Interviewer: The target is an HxlR family DNA-binding transcriptional regulator from Acidobacteriaceae: MSKTVAMSLRLDRVLLDQIAGQWTLLVLGALCDNEGRARFNAIKRAVPGISQKTLTQCLRQLERNGLVQRRVLTQSPLGVEYSFTKLGDTLETPVAALYEWTATYSAAVRAAQARYDGKTCKK

The starting design is a 68-residue minibinder: GPTTYADFRRAFREALERTGGKVSADDASEYIFPYFAYRLPDGEWARFEKLWAEFERDLRAELARRAQ

Backbone model:
């Protein structure tokens, strides 16, 4: 664990936009919670509110990025399974860190938002 | 071409054959839906979703009858 937060001066904004969307981060979290592999409907159940369409689009993008691979299961069990590639495995640490941060600080962030919105709304 | 109801039925027959007629509705749905959705053009989603809803109702009804 690094005590120093590494700040990249060369942030890849295109890649960040592709993986940091709310649905995509939740899909990545669901895969992390399932030891890096899960069938399509297991992922959908783990991300409440995601549609089949949105999940399909997220998984296509992750596969296009080389982060997830798709496998059709033709015996027991039947289905379509998605799993992290070796490159995708490198996402577990940053995704877990982001989830931990949101769990720790979400109440403080919401209080600040409410205070801001109260001032902005009155003006 | 666009996915049709017959494509879903063919995949369901395949799922039945592979499982000796013992596939659950959830496993059959797991096999069929994401397989066809994988390459679906964005403009075809509304049609595909209506077709899938109709087929999934028929799939579940047929599996329920087979379990009797």
């Amino acid at each position: 664990m690094s005590k120093t937060v590494a700040m990249s001066l060369r942030l890849d904004r295109v890649l960040l936009d592709q993986i940091a969307g709310q649905w995509t981060l939740l899909v990545l979290g669901a895969l992390c919670d399932n030891e890096g592999r899960a069938r399509f409907n297991a992922i959908k159940r783990a991300v409440p509110g995601i549609s089949q369409k949105t999940l399909t689009q997220c998984l296509r993008q992750l596969e296009r990025n080389g982060l997830v691979q798709r496998r059709v299961l033709t015996q027991s069990p039947l289905g379509v399974e998605y799993s992290f590639t070796k490159l995708g495995d490198t996402l577990e640490t940053p995704v877990a860190a982001l989830y931990e941060w949101t769990a720790t600080y979400s109440a403080a962030v919401r209080a600040a938002q409410a205070r801001y919105d109260g001032k902005t709304c009155k003006k | 071409g666009p996915t049709t109801y017959a494509d879903f039925r063919r995949a369901f027959r395949e799922a039945l054959e592979r499982t000796g007629g013992k596939v659950s509705a959830d496993d059959a749905s797991e096999y069929i839906f994401p397989y066809f959705a994988y390459r679906l053009p964005d403009g075809e989603w509304a049609r595909f979703e209506k077709l899938w809803a109709e087929f999934e109702r028929d799939l579940r009804a047929e599996l329920a009858r087979r379990a009797q």

How does it sit?

Designer: The structures and binding outcomes here are all computed, not measured. The binder's second helix lies across the target, with Glu30 beside target Arg39 and Asn41, Phe33 and Pro34 against target Phe40, and Tyr38 near target Glu63 and Arg70. Its first helix reaches the target loop holding Thr74 and Leu78, and its third meets target Lys53, Thr56 and Gln57.

Interviewer: Could editing the binder's Tyr35 to Phe and Tyr38 to Phe weaken the interaction?

Designer: Unlikely; it should stay similar, so neither edit is kept. Phe35 only grazes target Val72, where tyrosine rested. Phe38 loses the hydrogen bond to target Glu63 but still lies against it and Arg70, suggesting that both hydroxyls are dispensable.

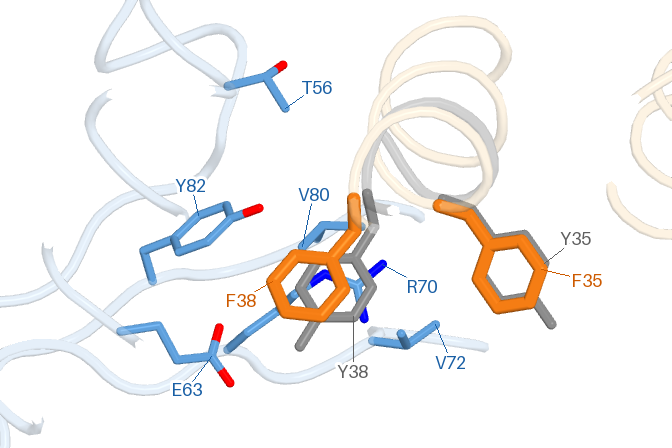
Tyr38 to Phe and Tyr35 to Phe near target Glu63, Arg70 and Val72, with old side chains gray, new ones orange and target residues blue. Each close-up shows one of several predicted models, with close polar atoms joined by dashes; the text goes by what most predictions agree on, which may be fewer bonds.

Interviewer: Compare a mutant carrying Ala37 to Leu and Tyr38 to Arg with the best design so far: which binds more tightly?

Designer: The best design so far, by a wide predicted margin. Leu37 reaches target Lys53 and Thr56 but loses alanine's backbone hydrogen bond to Arg60. Arg38 forms a salt bridge with target Glu63, yet brings positive charge close to Arg70. Repulsion or added bulk could be responsible.

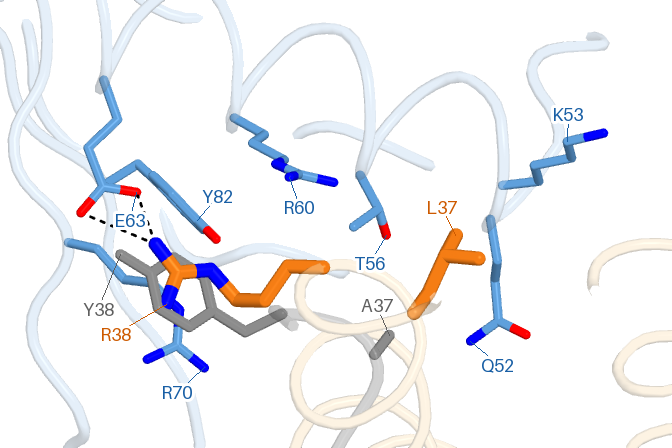
Tyr38 to Arg and Ala37 to Leu near target Thr56, Arg60, Glu63 and Arg70.

Interviewer: How would binding shift with Glu30 to Leu?

Designer: It would likely weaken. Glu30 forms a salt bridge with target Arg39 and hydrogen bonds to the backbone of Asn41 and Val80. Leucine touches target Asn41, Lys44 and Gln52 but makes none of those bonds, so this pocket appears to want a polar partner.

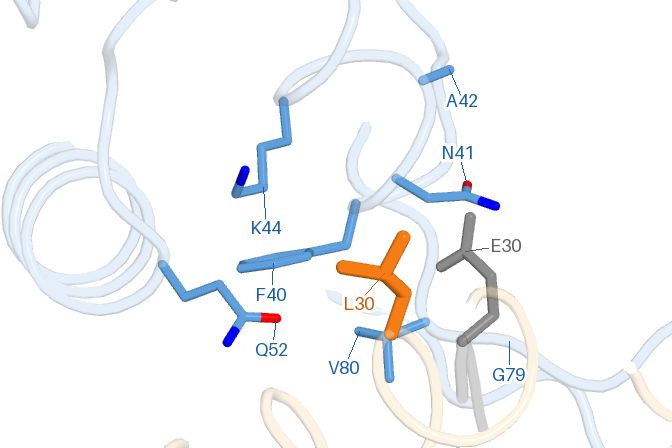
Glu30 to Leu near target Phe40, Asn41, Lys44 and Gln52.

Interviewer: Might a mutant with Glu30 to Val, Phe33 to His, Tyr35 to Met and Trp45 to Glu bind more poorly?

Designer: Yes, far poorer binding is expected. It cannot be placed reliably, so its contacts are unknown. It gives up Glu30's carboxylate and large rings that covered target Phe40, Val72 and Lys53, and the blame cannot be divided.

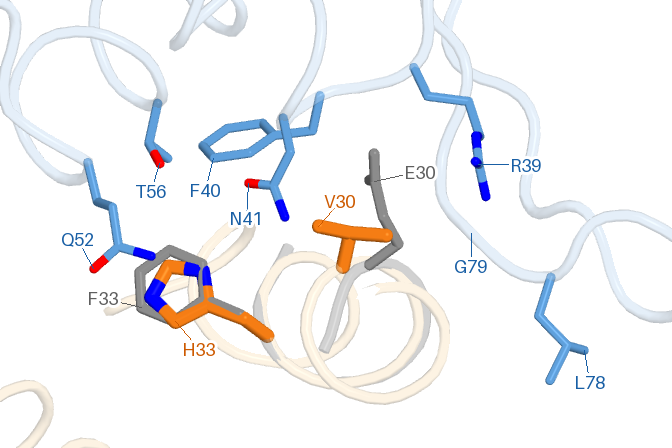
Glu30 to Val and Phe33 to His, laid onto the earlier design's pose near target Arg39, Phe40 and Gln52.

Interviewer: Could Glu30 to Gln, Phe33 to Arg, Pro34 to Ile and Leu40 to Ser weaken the interaction?

Designer: Yes, it likely weakens greatly, and no dependable arrangement emerges. Losing the charge facing target Arg39 and the ring against target Phe40 may both contribute.

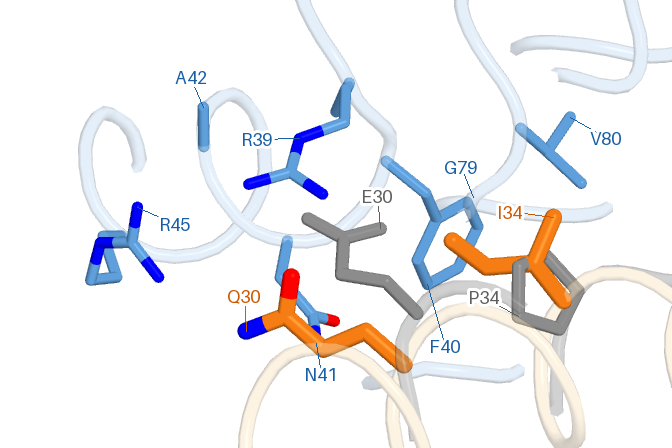
Glu30 to Gln and Pro34 to Ile, laid onto the earlier design's pose near target Arg39, Phe40 and Val80.

Interviewer: Which binds more tightly, the best design so far or a mutant with Arg18 to Glu, Tyr38 to Gln, Arg39 to Ile and Glu49 to Gln?

Designer: The best design so far, and the predicted gap is large. The mutant's position is uncertain. Binder Arg39 and Glu49 only skimmed the target, while Arg18 met target Thr74 and Tyr38 covered Arg70. Those last two losses are plausible causes, but neither is isolated.

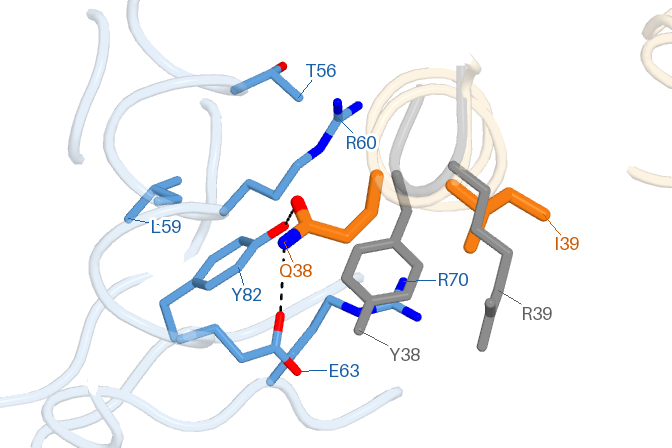
Tyr38 to Gln and Arg39 to Ile near target Arg60, Glu63 and Arg70.

Interviewer: How would binding shift with Glu30 to Tyr, Phe33 to Lys, Arg39 to Glu and Glu49 to Gln?

Designer: It would likely weaken sharply, again without a trustworthy placement. The binder loses its acid beside target Arg39, and a charged chain replaces the ring on target Phe40, which may suit that nonpolar surface poorly.

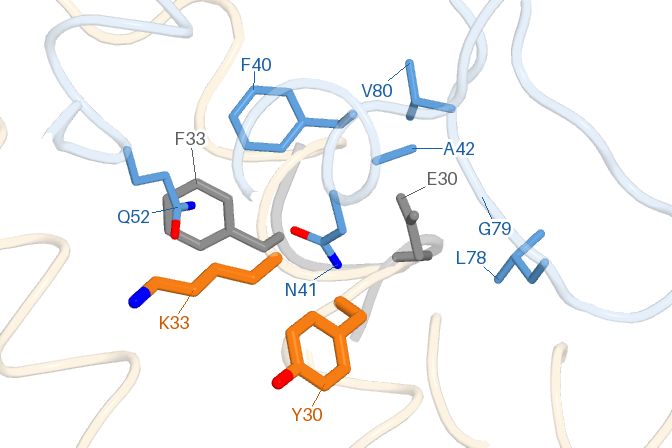
Glu30 to Tyr and Phe33 to Lys near target Phe40, Asn41 and Gln52.

Interviewer: Might the Tyr31 to Leu mutant bind more poorly?

Designer: No; binding should be similar, and tyrosine stays. Leucine trades contact with target Thr74 and Leu78 for Gly79, while binder Ser29 gains a hydrogen bond to target Asn41. The ring seems replaceable here.

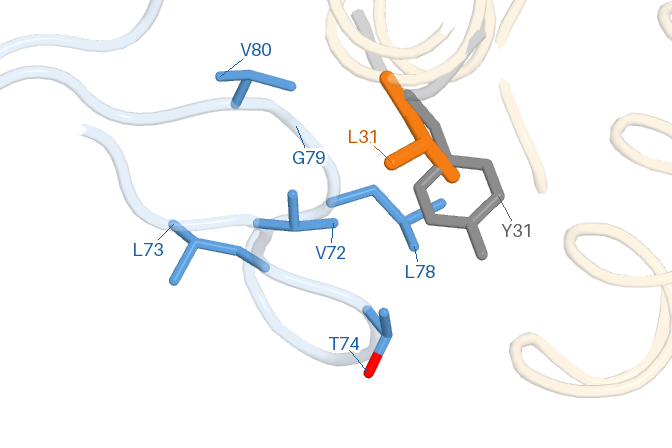
Tyr31 to Leu near target Thr74, Leu78 and Gly79.

Interviewer: Could Arg18 to Leu weaken the interaction?

Designer: Unlikely; it should stay similar, so the starting design stands. Arginine rests on target Thr74 and leucine on Leu78, apparently an even exchange, though binder Tyr31 also leaves target Thr74.

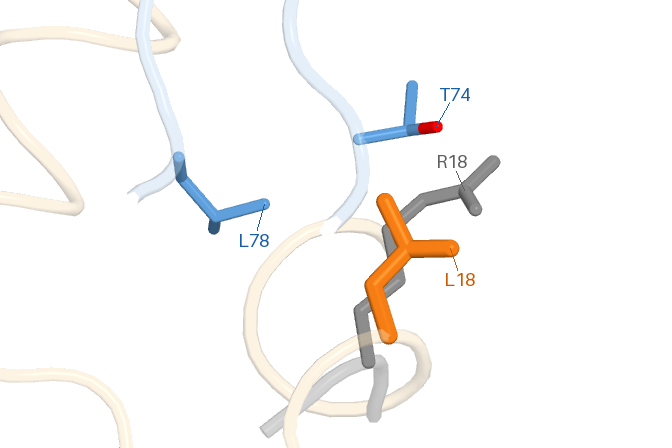
Arg18 to Leu near target Thr74 and Leu78.

Interviewer: Compare a mutant carrying Tyr38 to His and Pro41 to Glu with the best design so far: which binds more tightly?

Designer: The mutant is predicted to, and both edits carry forward. His38 leaves target Glu63, keeps the backbone bond to Arg60 and adds a hydrogen bond to Arg70. Binder position 41 has no lasting contact either way, but an indirect contribution remains possible.

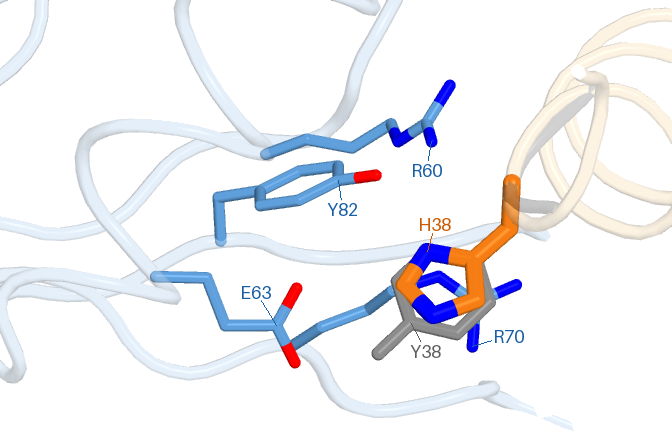
Tyr38 to His near target Arg60, Glu63 and Arg70.

Interviewer: How would binding shift with Phe12 to Tyr, Arg18 to Leu, Asp42 to Glu and Gly43 to Glu?

Designer: It would probably strengthen, making this the best design so far. Leu18 touches both target Thr74 and Leu78. The longer Glu42 keeps the hydrogen bond to target Gln57 and adds a salt bridge to Lys53. Binder positions 12 and 43 make no consistent contact. Leu18 alone was neutral earlier, so the bridge is a tempting but unproven explanation.

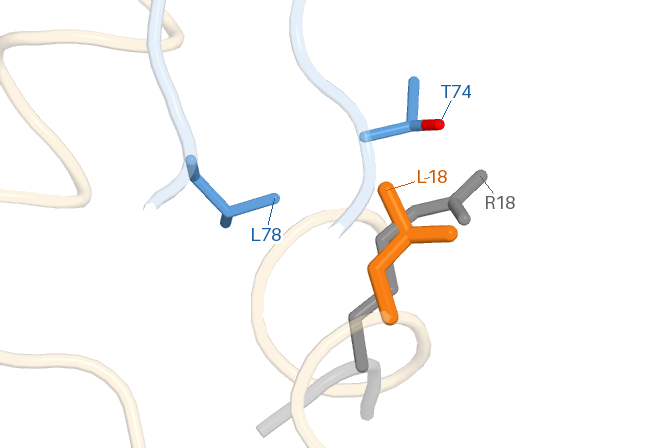
Arg18 to Leu beside target Thr74 and Leu78.

Interviewer: Might a mutant with Leu18 to Phe, Glu30 to Met, Leu40 to Ala and Glu42 to Leu bind more poorly?

Designer: Yes, much poorer binding is expected. Phe18 and Ala40 preserve the earlier contacts. Met30 loses hydrogen bonds to the target backbone at Phe40 and Asn41, Leu42 loses its bonds to target Lys53 and Gln57, and binder Asp27 parts from target Arg39. Removing those polar links probably explains the drop.

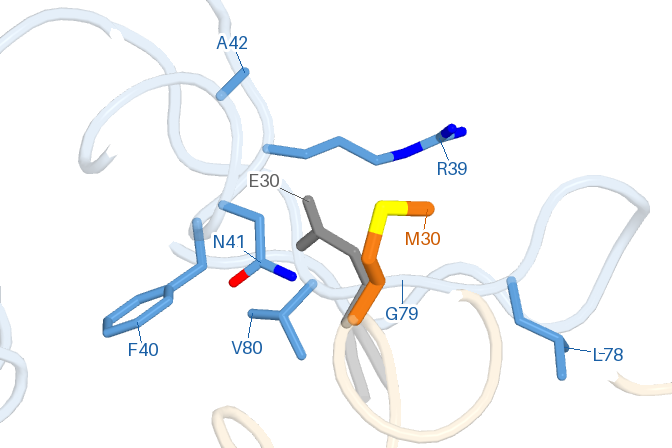
Glu30 to Met near target Arg39, Phe40, Asn41 and Val80.

Interviewer: Could His38 to Thr weaken the interaction?

Designer: Yes, it likely does. The backbone bond to target Arg60 survives, but the short, branched threonine no longer lies against Arg70. A ring seems to cover that arginine better.

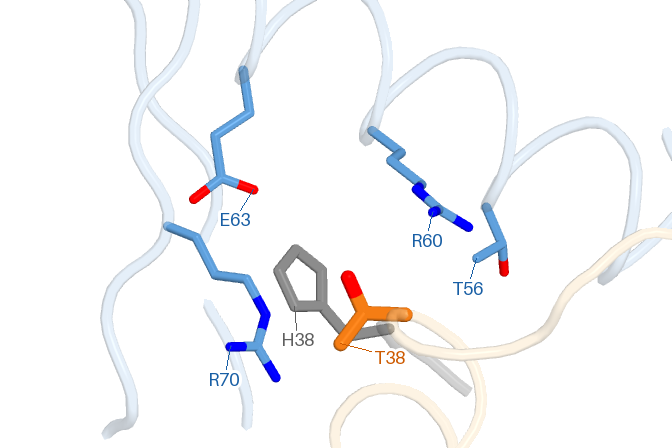
His38 to Thr near target Arg60 and Arg70.

Interviewer: Which binds more tightly, the Pro34 to Glu mutant or the best design so far?

Designer: The mutant, by prediction, so Glu34 is kept. It retains proline's contacts with target Phe40 and Val80, and adds a salt bridge to Arg70 and a hydrogen bond to Tyr82. Its carbon stem and charged tip appear to suit this mixed surface, and removing proline may also steady the helix.

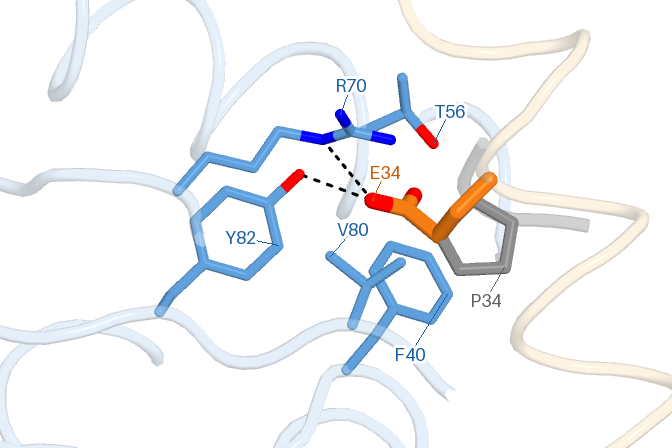
Pro34 to Glu near target Phe40, Arg70, Val80 and Tyr82.

Interviewer: How would binding shift with Glu34 to Tyr and Ala37 to Met?

Designer: It would likely weaken considerably. Tyr34 hydrogen bonds to target Arg70 but loses the salt bridge and the Tyr82 bond. Met37 presses against target Phe40 and Thr56, and binder Arg39 ends up near the like-charged target Arg70. Lost charge pairing and crowding could each matter.

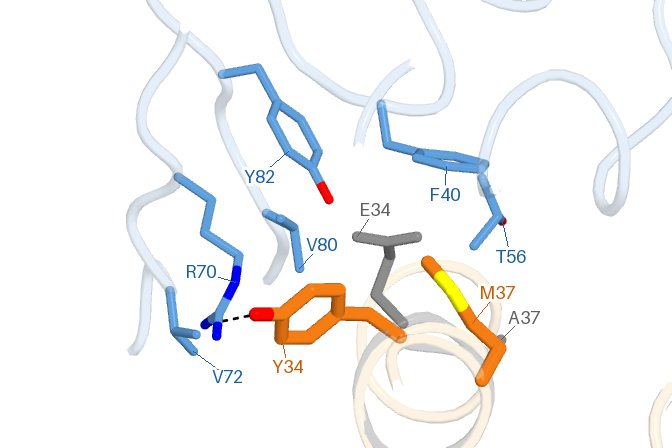
Glu34 to Tyr and Ala37 to Met near target Phe40, Thr56, Arg70 and Tyr82.

Interviewer: Might a mutant with Leu18 to Ile, Glu34 to Ile, Arg39 to Leu and Leu40 to Val bind more poorly?

Designer: Yes, poorer binding is expected. Binder positions 18, 39 and 40 keep their contacts. Ile34 still touches target Phe40 and Val80 but loses the bonds to Arg70 and Tyr82, the likeliest cause, though not an isolated one.

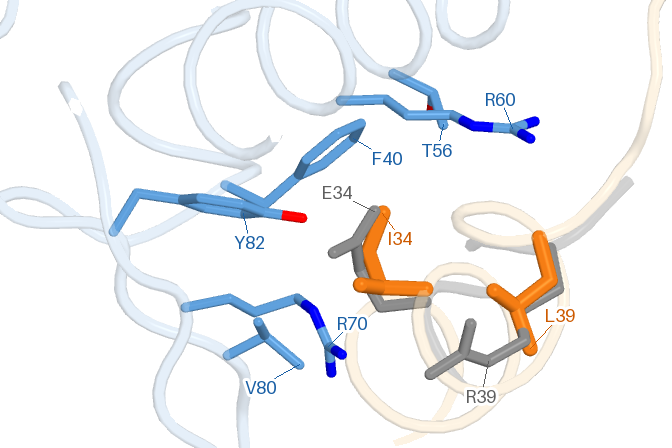
Glu34 to Ile and Arg39 to Leu near target Phe40, Arg60, Arg70 and Tyr82.

Interviewer: Which design is best overall?

Designer: The one combining Phe12 to Tyr, Arg18 to Leu, Pro34 to Glu, Tyr38 to His, Pro41 to Glu, Asp42 to Glu and Gly43 to Glu. It has a confident modelled interface and is predicted to bind far better than the start.

Its sequence is: GPTTYADFRRAYREALELTGGKVSADDASEYIFEYFAHRLEEEEWARFEKLWAEFERDLRAELARRAQ

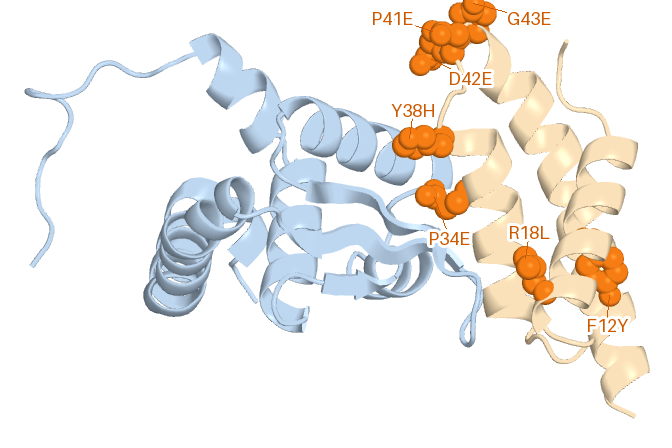
The whole final complex, with the target pale blue, the binder pale orange and side chains that differ from the start as orange spheres.

Interviewer: What does this target want from a binder?

Designer: The predictions favor acids facing its positive charges. The clearest cases are binder Glu30, at target Arg39 and the nearby backbone, and Glu34, at target Arg70 and Tyr82. Glu42 at target Lys53 is supported only by grouped edits. Binder position 38 favors a ring against target Arg70. Phe33 on target Phe40 and Trp45 on target Lys53 and Thr56 look worth keeping, though neither was changed alone, while positions 18 and 31 tolerate leucine.

The predictions argue against nonpolar replacements for those glutamates and against threonine at 38. More tentatively, they disfavor bulk at binder position 37 and positive charge near target Arg70.